Side-chain changes in a minibinder against an MPN domain-containing protein

The starting design is a helical minibinder of 75 residues, modelled with its first and third helices against a bacterial MPN domain-containing protein. All structures and effects on binding described here are computed, not measured.

Target: MSQKILSFEAARVDTTLYVKDPKGQYVVASDEMIYMATRVAIERKYPQRTVINEPEIAADYFKNKLNGFEHEVFSIIFLDSQNKLIAYREMFNGTLTCASVYPREVVKAAISYNAAAVILAHNHPSGQPEPSKADEEITKCLKEALDLIDVRVLDHIIVGGNTTKSMAAMGLI

Starting binder: DRERRFRELARVVLEVLVEYYIEKNEREGEDPDEDEDREEAKRLLREFAEEVRKEDLDPEKIKRLARKIKRILFR

Here is the predicted structure of the unmutated complex.
Amino acid sequence: MSQKILSFEAARVDTTLYVKDPKGQYVVASDEMIYMATRVAIERKYPQRTVINEPEIAADYFKNKLNGFEHEVFSIIFLDSQNKLIAYREMFNGTLTCASVYPREVVKAAISYNAAAVILAHNHPSGQPEPSKADEEITKCLKEALDLIDVRVLDHIIVGGNTTKSMAAMGLI
Amino acid sequence: DRERRFRELARVVLEVLVEYYIEKNEREGEDPDEDEDREEAKRLLREFAEEVRKEDLDPEKIKRLARKIKRILFR
């Protein structure tokens, strides 16, 4: 532990991550463990009560929450009246249609959190973040349901790998 | 069409508000301080259900009822 800390070759950090197994040995982390760690790490960057008032914050949050899934996952950020983060929920899995996205469960969650607004998101495992017509219909359906209880849908973010599209920025909301 | 979908979504919202009303009453029991709010929420829930059933429904009235019930249940 002497004076070996100032090697210029060591300045380039080895980014391989390890996890400790039950025997106390470090093994290389799987891709799944890395994705799980990323989903936890984004919560440290944007803790509860963070103001989410810019599209870039929402995109960064959802990108890190939804990357790595091989199927479609539909999720929601719930916000208070000051656009502060209340909660993040993964709501539905699998092929997303208006019939498979249950407005009842979204309304229940919004009421339970006393949310004033929501931001919707899902991923496209293909890596292509372009919204489909089904995405537009799901958004319209949830917007109508949530409007009944005075909860605004601010955006729907589509995650395609490391890229995102905002349906609001595209004029689709 | 659009009016049919609105009625279906309003029915969903009504069902959720009824469930929440029942859960709140079971958790709070017979608290006298909550009696007035409980009775008003119950009355408004009936009015909501009646309005949703009307052939010529009034979407603005349904929205007002839903929002008022929500405010009472959340204080």
């Amino acid at each position: 532990m002497s004076q070996k800390i100032l090697s210029f070759e060591a300045a380039r950090v080895d980014t391989t991550l390890y996890v400790k197994d039950p025997k106390g040995q470090y093994v290389v982390a799987s891709d799944e463990m890395i994705y799980m760690a990323t989903r936890v790490a984004i919560e440290r960057k944007y803790p509860q009560r963070t103001v989410i008032n810019e599209p870039e914050i929402a995109a960064d949050y959802f990108k890190n929450k939804l990357n790595g899934f091989e199927h479609e996952v539909f999720s929601i950020i719930f916000l208070d009246s000051q656009n502060k983060l209340i909660a993040y929920r993964e709501m539905f899995n699998g092929t997303l249609t208006c019939a498979s996205v249950y407005p009842r469960e979204v309304v229940k969650a919004a009421i339970s959190y006393n949310a004033a607004a929501v931001i919707l998101a899902h991923n496209h495992p293909s890596g292509q973040p372009e919204p489909s017509k089904a995405d537009e219909e799901i958004t319209k359906c949830l917007k109508e349901a949530l409007d009944l209880i005075d909860v605004r849908v601010l955006d729907h973010i589509i995650v395609g790998g490391n890229t995102t599209k905002s349906m609001a920025a595209m004029g689709l909301i | 069409d659009r009016e049919r979908r609105f009625r279906e979504l309003a029915r969903v919202v009504l069902e959720v508000l009824v469930e929440y009303y029942i859960e709140k009453n079971e958790r709070e029991g017979e608290d006298p301080d909550e009696d007035e709010d409980r009775e008003e929420a119950k009355r408004l829930l009936r009015e909501f259900a009646e309005e949703v059933r009307k052939e010529d429904l009034d979407p603005e009235k349904i929205k007002r009822l839903a929002r008022k019930i929500k405010r009472i249940l959340f204080r």

Binder helix 1 lays L9, V12, V13, V16 and Y20 across a target surface that includes P103, R104, V107, K108, I111 and A145, while F6 rests on target L148. Binder E15 and E19 form salt bridges with target R104, and binder R5 with target E137 and E144. From helix 3, K63 pairs with target D147, R67 and K70 hydrogen-bond to the target backbone, and F74 meets target I111 and N114. Every mutation below is in the binder.

1. The combination V16W, E19Q and Y20I ranks far lower than the starting design. Valine 16 sits against target V107 and K108, whereas the tryptophan reaches K108 and I111 and hydrogen-bonds to S112 and the K108 backbone. Meanwhile Q19 gives up the R104 salt bridge, and I20 only grazes I111. The lost charge pair or the added bulk may be responsible.

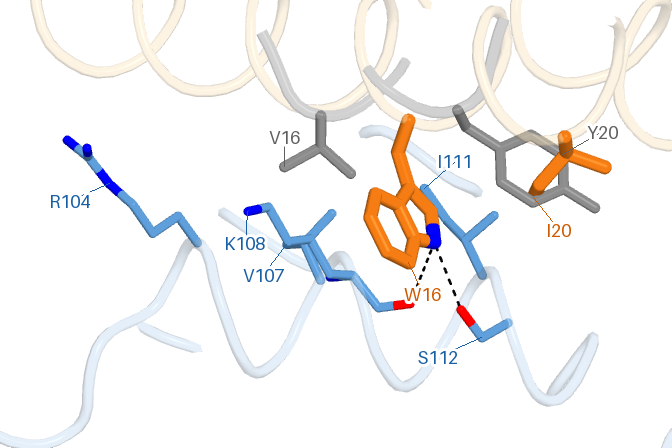
V16W and Y20I near target R104, V107, K108, I111 and S112, with old side chains gray, new ones orange and target residues blue. Here and below, any dashes link polar atoms that lie close in one sampled model; only those that persist from model to model count as bonds in the text.

2. V12Q ranks higher and becomes the best design so far. Glutamine keeps the valine's contact with target R104 and adds a hydrogen bond to its backbone, while binder V16 also comes to rest on R104. The gain plausibly comes from a longer side chain whose amide finds a polar partner.

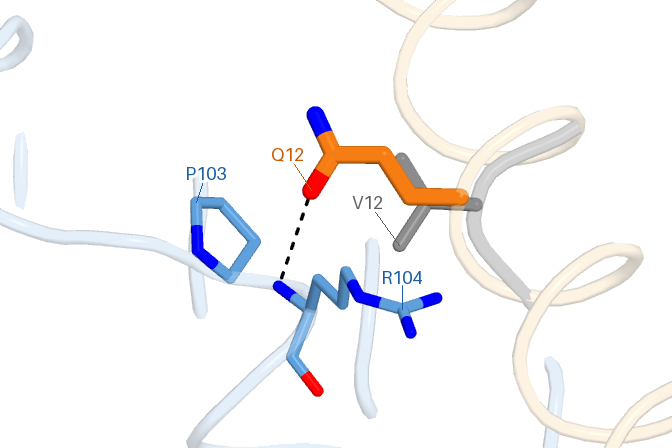
V12Q beside target P103 and R104.

3. The calculation strongly disfavors R5L, L9F and Y20Q together. No reliable placement of the binder emerges, so only the old contacts are known: R5 with target C141 and E144, L9 with P103 and E144, and Y20 with I111. The cause cannot be traced to one mutation.

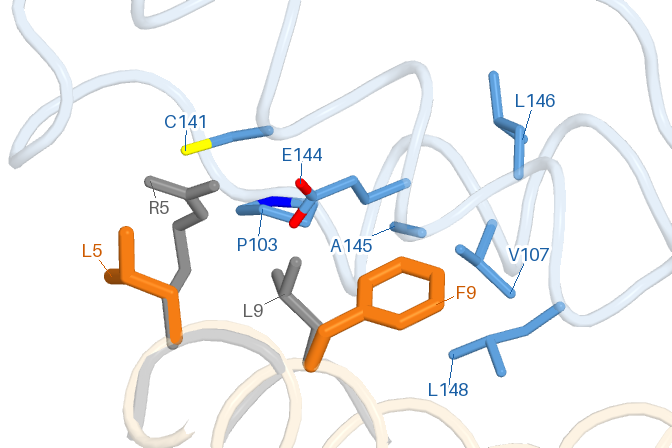
L9F and R5L laid onto the earlier pose, with target P103, V107, C141, E144, A145 and L148.

4. With F6G, L9E and K63A, the design ranks far lower. The binder adopts another pose, in which none of these positions holds a lasting contact. F6 and K63 lose target L148, K63 also loses D147, and an acid replaces the leucine beside E144. Lost hydrophobic cover and charge repulsion are both plausible causes.

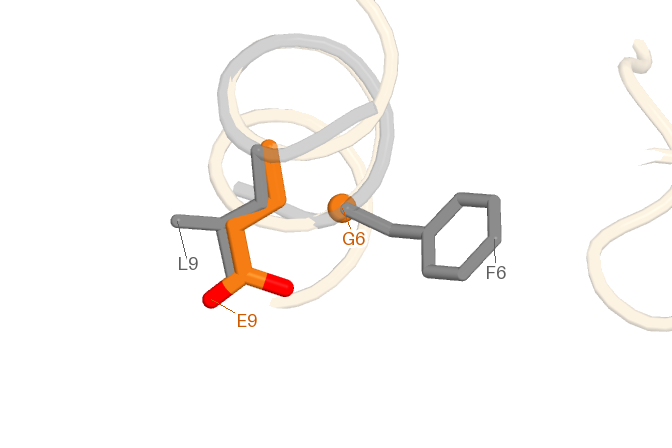
L9E and F6G, with the old binder laid onto the new pose and no target residue close enough to draw.

5. R5N, A10L and Y20E are heavily disfavored as a set. The model cannot place this variant with confidence. The mutations remove the arginine that pairs with target E144, enlarge an alanine at the edge of L148, and put a charge where tyrosine covers the nonpolar I111.

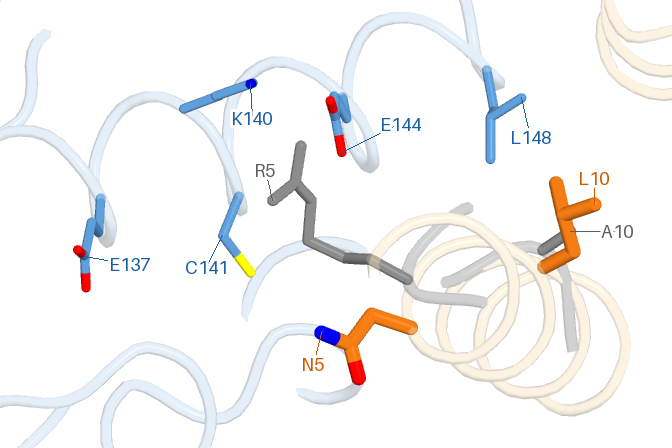
R5N and A10L near target E137, K140, C141, E144 and L148.

6. E15A ranks lower than the best design so far. The glutamate forms a salt bridge with target R104, which alanine scarcely reaches. Since this is the only mutation, the charge pair probably contributes in this setting.

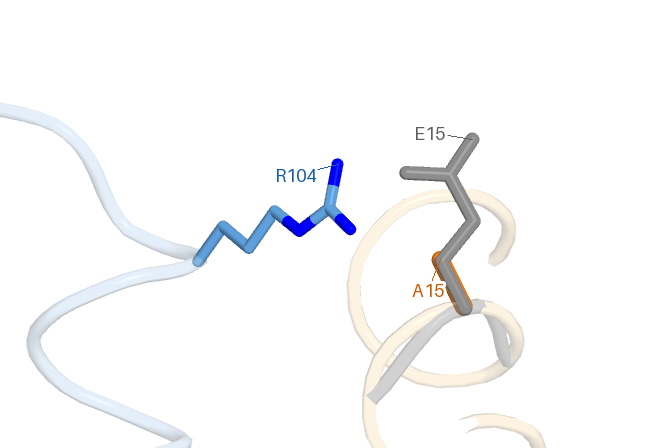
E15A opposite target R104.

7. A variant carrying Q12E, E19Q, K63I and K70F falls far down the ranking. Its position on the target is uncertain. All the replaced side chains make polar contacts: Q12 and K70 with the backbone of target R104 and I149 respectively, E19 with R104 and K108, and K63 with D147. Their combined loss may be too much to absorb.

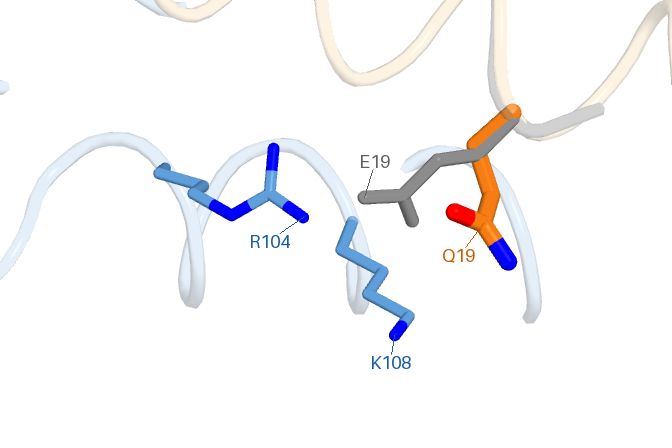
E19Q laid onto the earlier pose, with target R104 and K108.

8. R67Q leaves the ranking essentially unchanged. Glutamine still lies against target I149 and D150, but lacks the arginine's salt bridge and backbone hydrogen bond to D147. Those bonds appear dispensable, perhaps because binder K63 also pairs with D147.

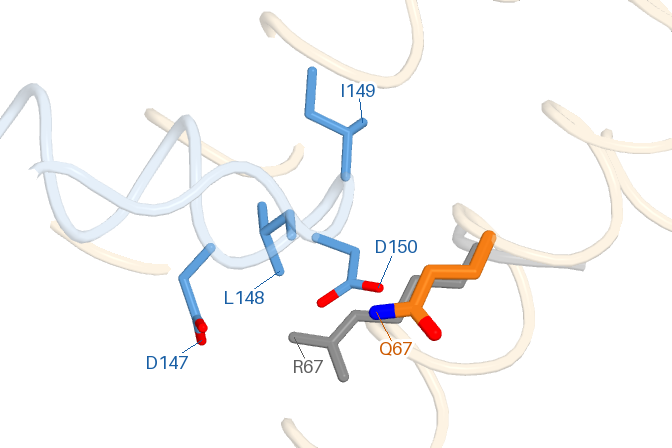
R67Q beside target D147, L148, I149 and D150.

9. R67V is likewise neither favored nor disfavored. The short valine loses the bonds to target D147 and only brushes L148, I149 and D150, while binder K63 gains a salt bridge to D150. Position 67 seems to need neither charge nor length.

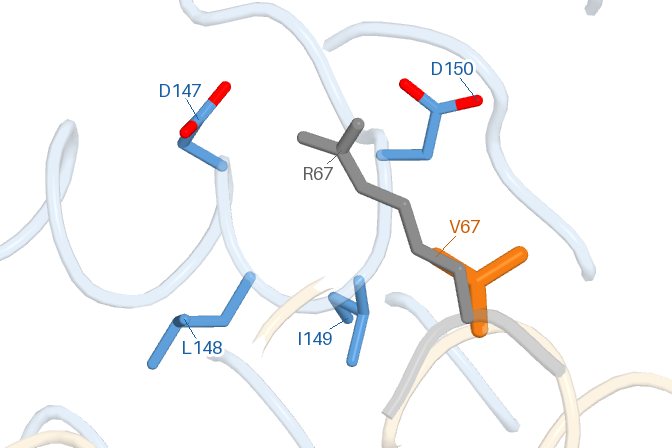
R67V beside target D147, L148, I149 and D150.

10. Together, R11L, V16A and K70R rank about level with the best design so far. Position 11 stays off the target, and alanine 16 retains the valine's contacts with R104, V107 and K108. Arginine 70 keeps the lysine's hydrogen bond to the I149 backbone and adds bonds to N114 and the A115 backbone. These bring no net gain here, and the V12Q design remains the base.

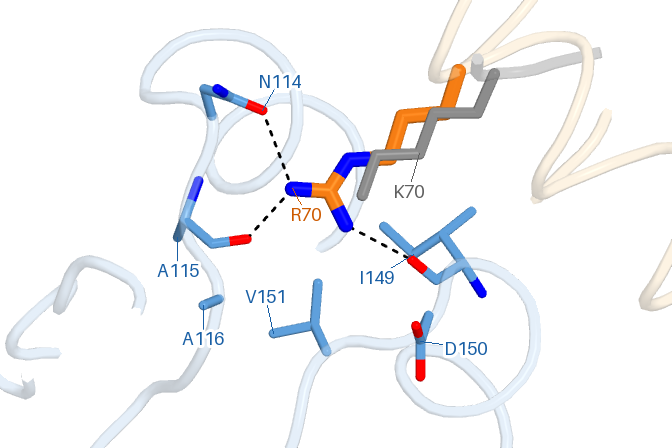
K70R among target N114, A115, A116, I149, D150 and V151.

11. The set E15D, L17M, I62F and R67N ranks much lower. No dependable complex is predicted. The acid facing target R104 is shortened, and L17 and I62, which just reach I111 and L148, are altered. Given rounds 8 and 9, losing R67 seems an unlikely sole cause.

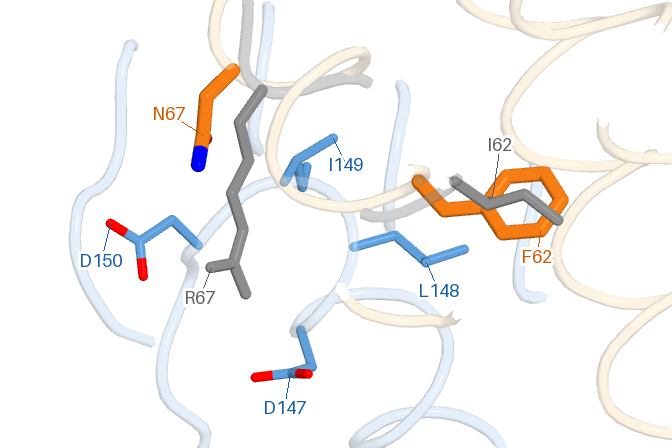
R67N and I62F near target D147, L148, I149 and D150.

12. R5Q makes no appreciable difference to the ranking. Glutamine leaves the target, giving up the arginine's E144 salt bridge and C141 contact. It also removes a positive charge near target K140, although binder R2 now approaches that lysine. Losing R5 is therefore unlikely by itself to explain rounds 3 and 5.

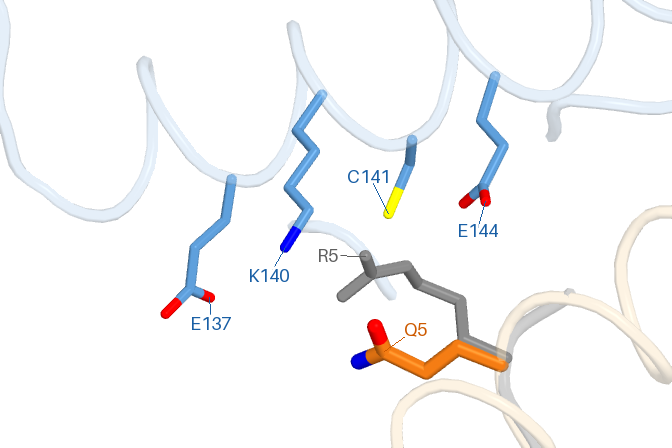
R5Q near target E137, K140, C141 and E144.

13. The calculation rates E8A, L9I and E15A together about the same as the best design so far. Position 8 has no lasting contact before or after. Isoleucine 9 trades target P103 for C141 and A145 while keeping E144, and binder Q12 takes up P103. The E15 salt bridge to R104 disappears as in round 6, so the other mutations may offset its loss.

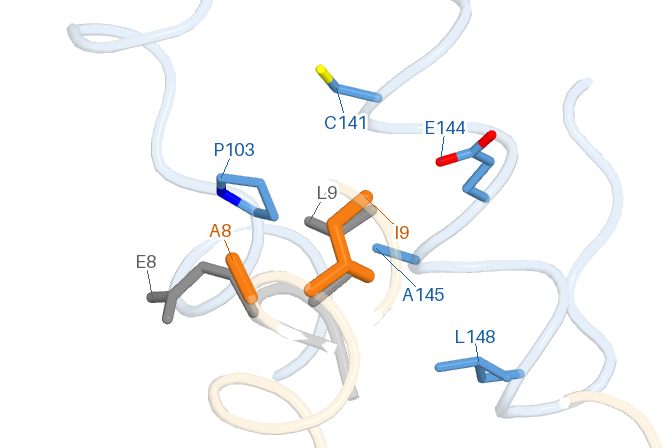
L9I and E8A near target P103, C141, E144, A145 and L148.

14. Y20A, R67V, K70R and F74H rank higher as a group, and all are carried forward. Arginine 70 again bonds to target N114 and the backbone of A115 and I149, and now also leans on I111 and I149. Histidine 74 hydrogen-bonds to the I111 backbone, which phenylalanine's side chain cannot do, and touches N114. Alanine 20 largely withdraws from I111, which binder L17 now contacts, and V67 leaves D147 but stays against D150. A better fit around I111 is a reasonable inference, but no single mutation can be credited.

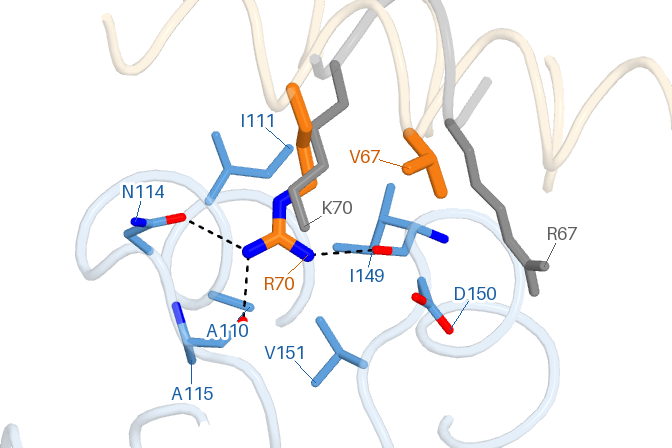
K70R and R67V with target A110, I111, N114, A115, I149, D150 and V151.

15. On this new base, A10L is strongly disfavored. Leucine presses against target L148, which alanine only skims. Binder L9 also meets L148, and R5 loses its E144 salt bridge. Since round 12 tolerates losing that bridge, crowding that shifts helix 1 is a likelier explanation, and it could also apply to round 5.

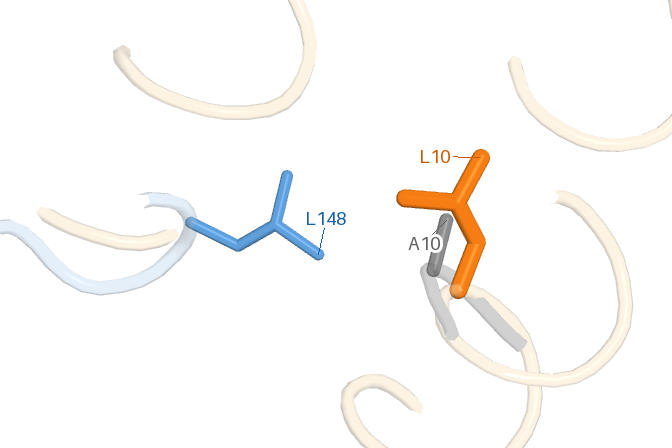
A10L against target L148.

16. E19D ranks on a par with the best design so far. The shorter acid keeps the salt bridge to target R104 and loses the one to K108, suggesting that the R104 pairing is enough here.

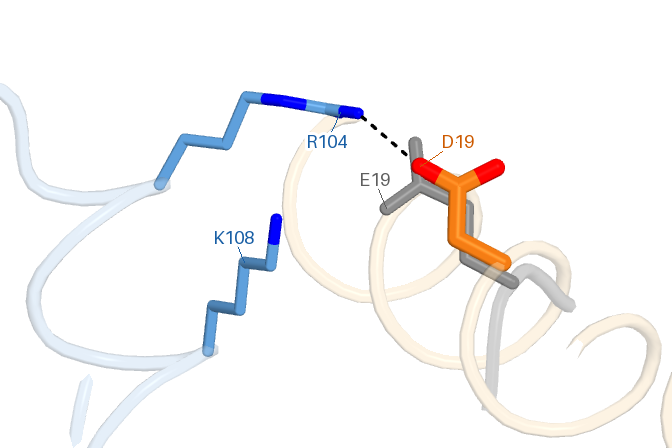
E19D facing target R104 and K108.

17. The calculation favors V16G, E19D and E34A, which together give the new best design so far. Glycine 16 makes only faint contact where valine meets target R104, V107 and K108. Aspartate 19 pairs with R104 and lies against K108, despite nearing the like-charged E105, and position 34 in helix 2 remains off the target. Binder Q12, V13 and A20 gain contacts with P103, A145 and I111 respectively. As E19D alone is neutral, removing the valine may let helix 1 settle closer, though E34A could also contribute.

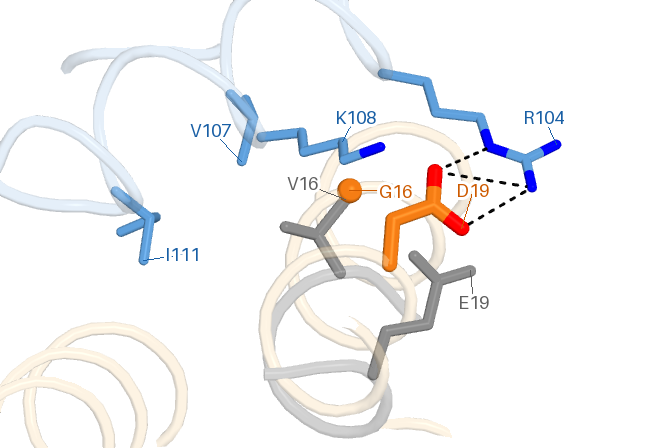
V16G and E19D with target R104, V107, K108 and I111.

18. Q12R, E15S and R70N together rank far lower. The binder moves to a different pose, with R12 and N70 off the target and S15 just brushing K108 and I111. The Q12 and E15 bonds to R104 are lost, as are the R70 bonds to the backbone of A115, I149 and D150. An arginine at 12 might also be repelled by R104.

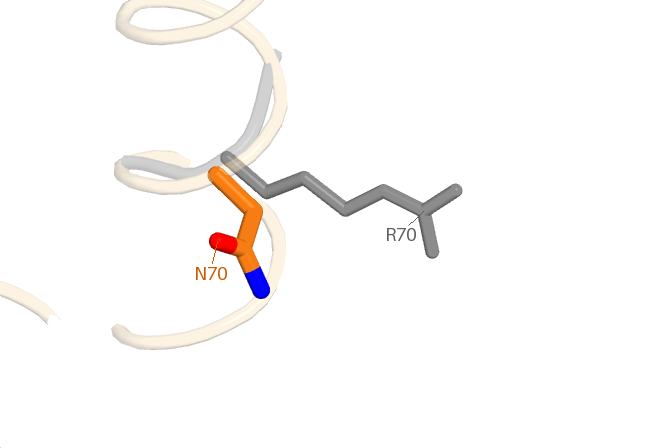
R70N, with the old binder laid onto the new pose and no target residue close enough to draw.

The best design overall comes from round 17 and carries V12Q, V16G, E19D, Y20A, E34A, R67V, K70R and F74H. It ranks far higher than the start, and its interface is predicted with confidence.

Final binder: DRERRFRELARQVLEGLVDAYIEKNEREGEDPDADEDREEAKRLLREFAEEVRKEDLDPEKIKRLAVKIRRILHR

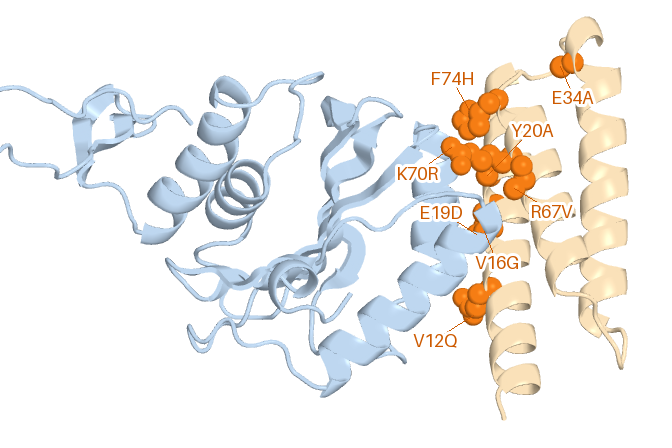
The final complex, with the target pale blue, the binder pale orange and side chains that differ from the start as orange spheres.

The predictions favor a binder that covers the target's nonpolar patches and hydrogen-bonds to the backbone around them. Hydrophobic residues at binder positions 6, 9, 13 and 62 cover V107, A145 and L148, while those at 17 and 73 meet I111. Target R104 is best served by glutamine at 12, the only gain isolated by a single mutation, with glutamate at 15 and either acid at 19. In helix 3, lysine 63 pairs with D147, and arginine 70 and histidine 74 bond to the backbone around I111, A115 and I149. Small residues at 16 and 20 belong to the favored combinations, and positions 5 and 67 tolerate losing their charge. The calculations argue against bulk at 10 and, less directly, against bulk at 16, a charge at 9, or removing several polar contacts at once.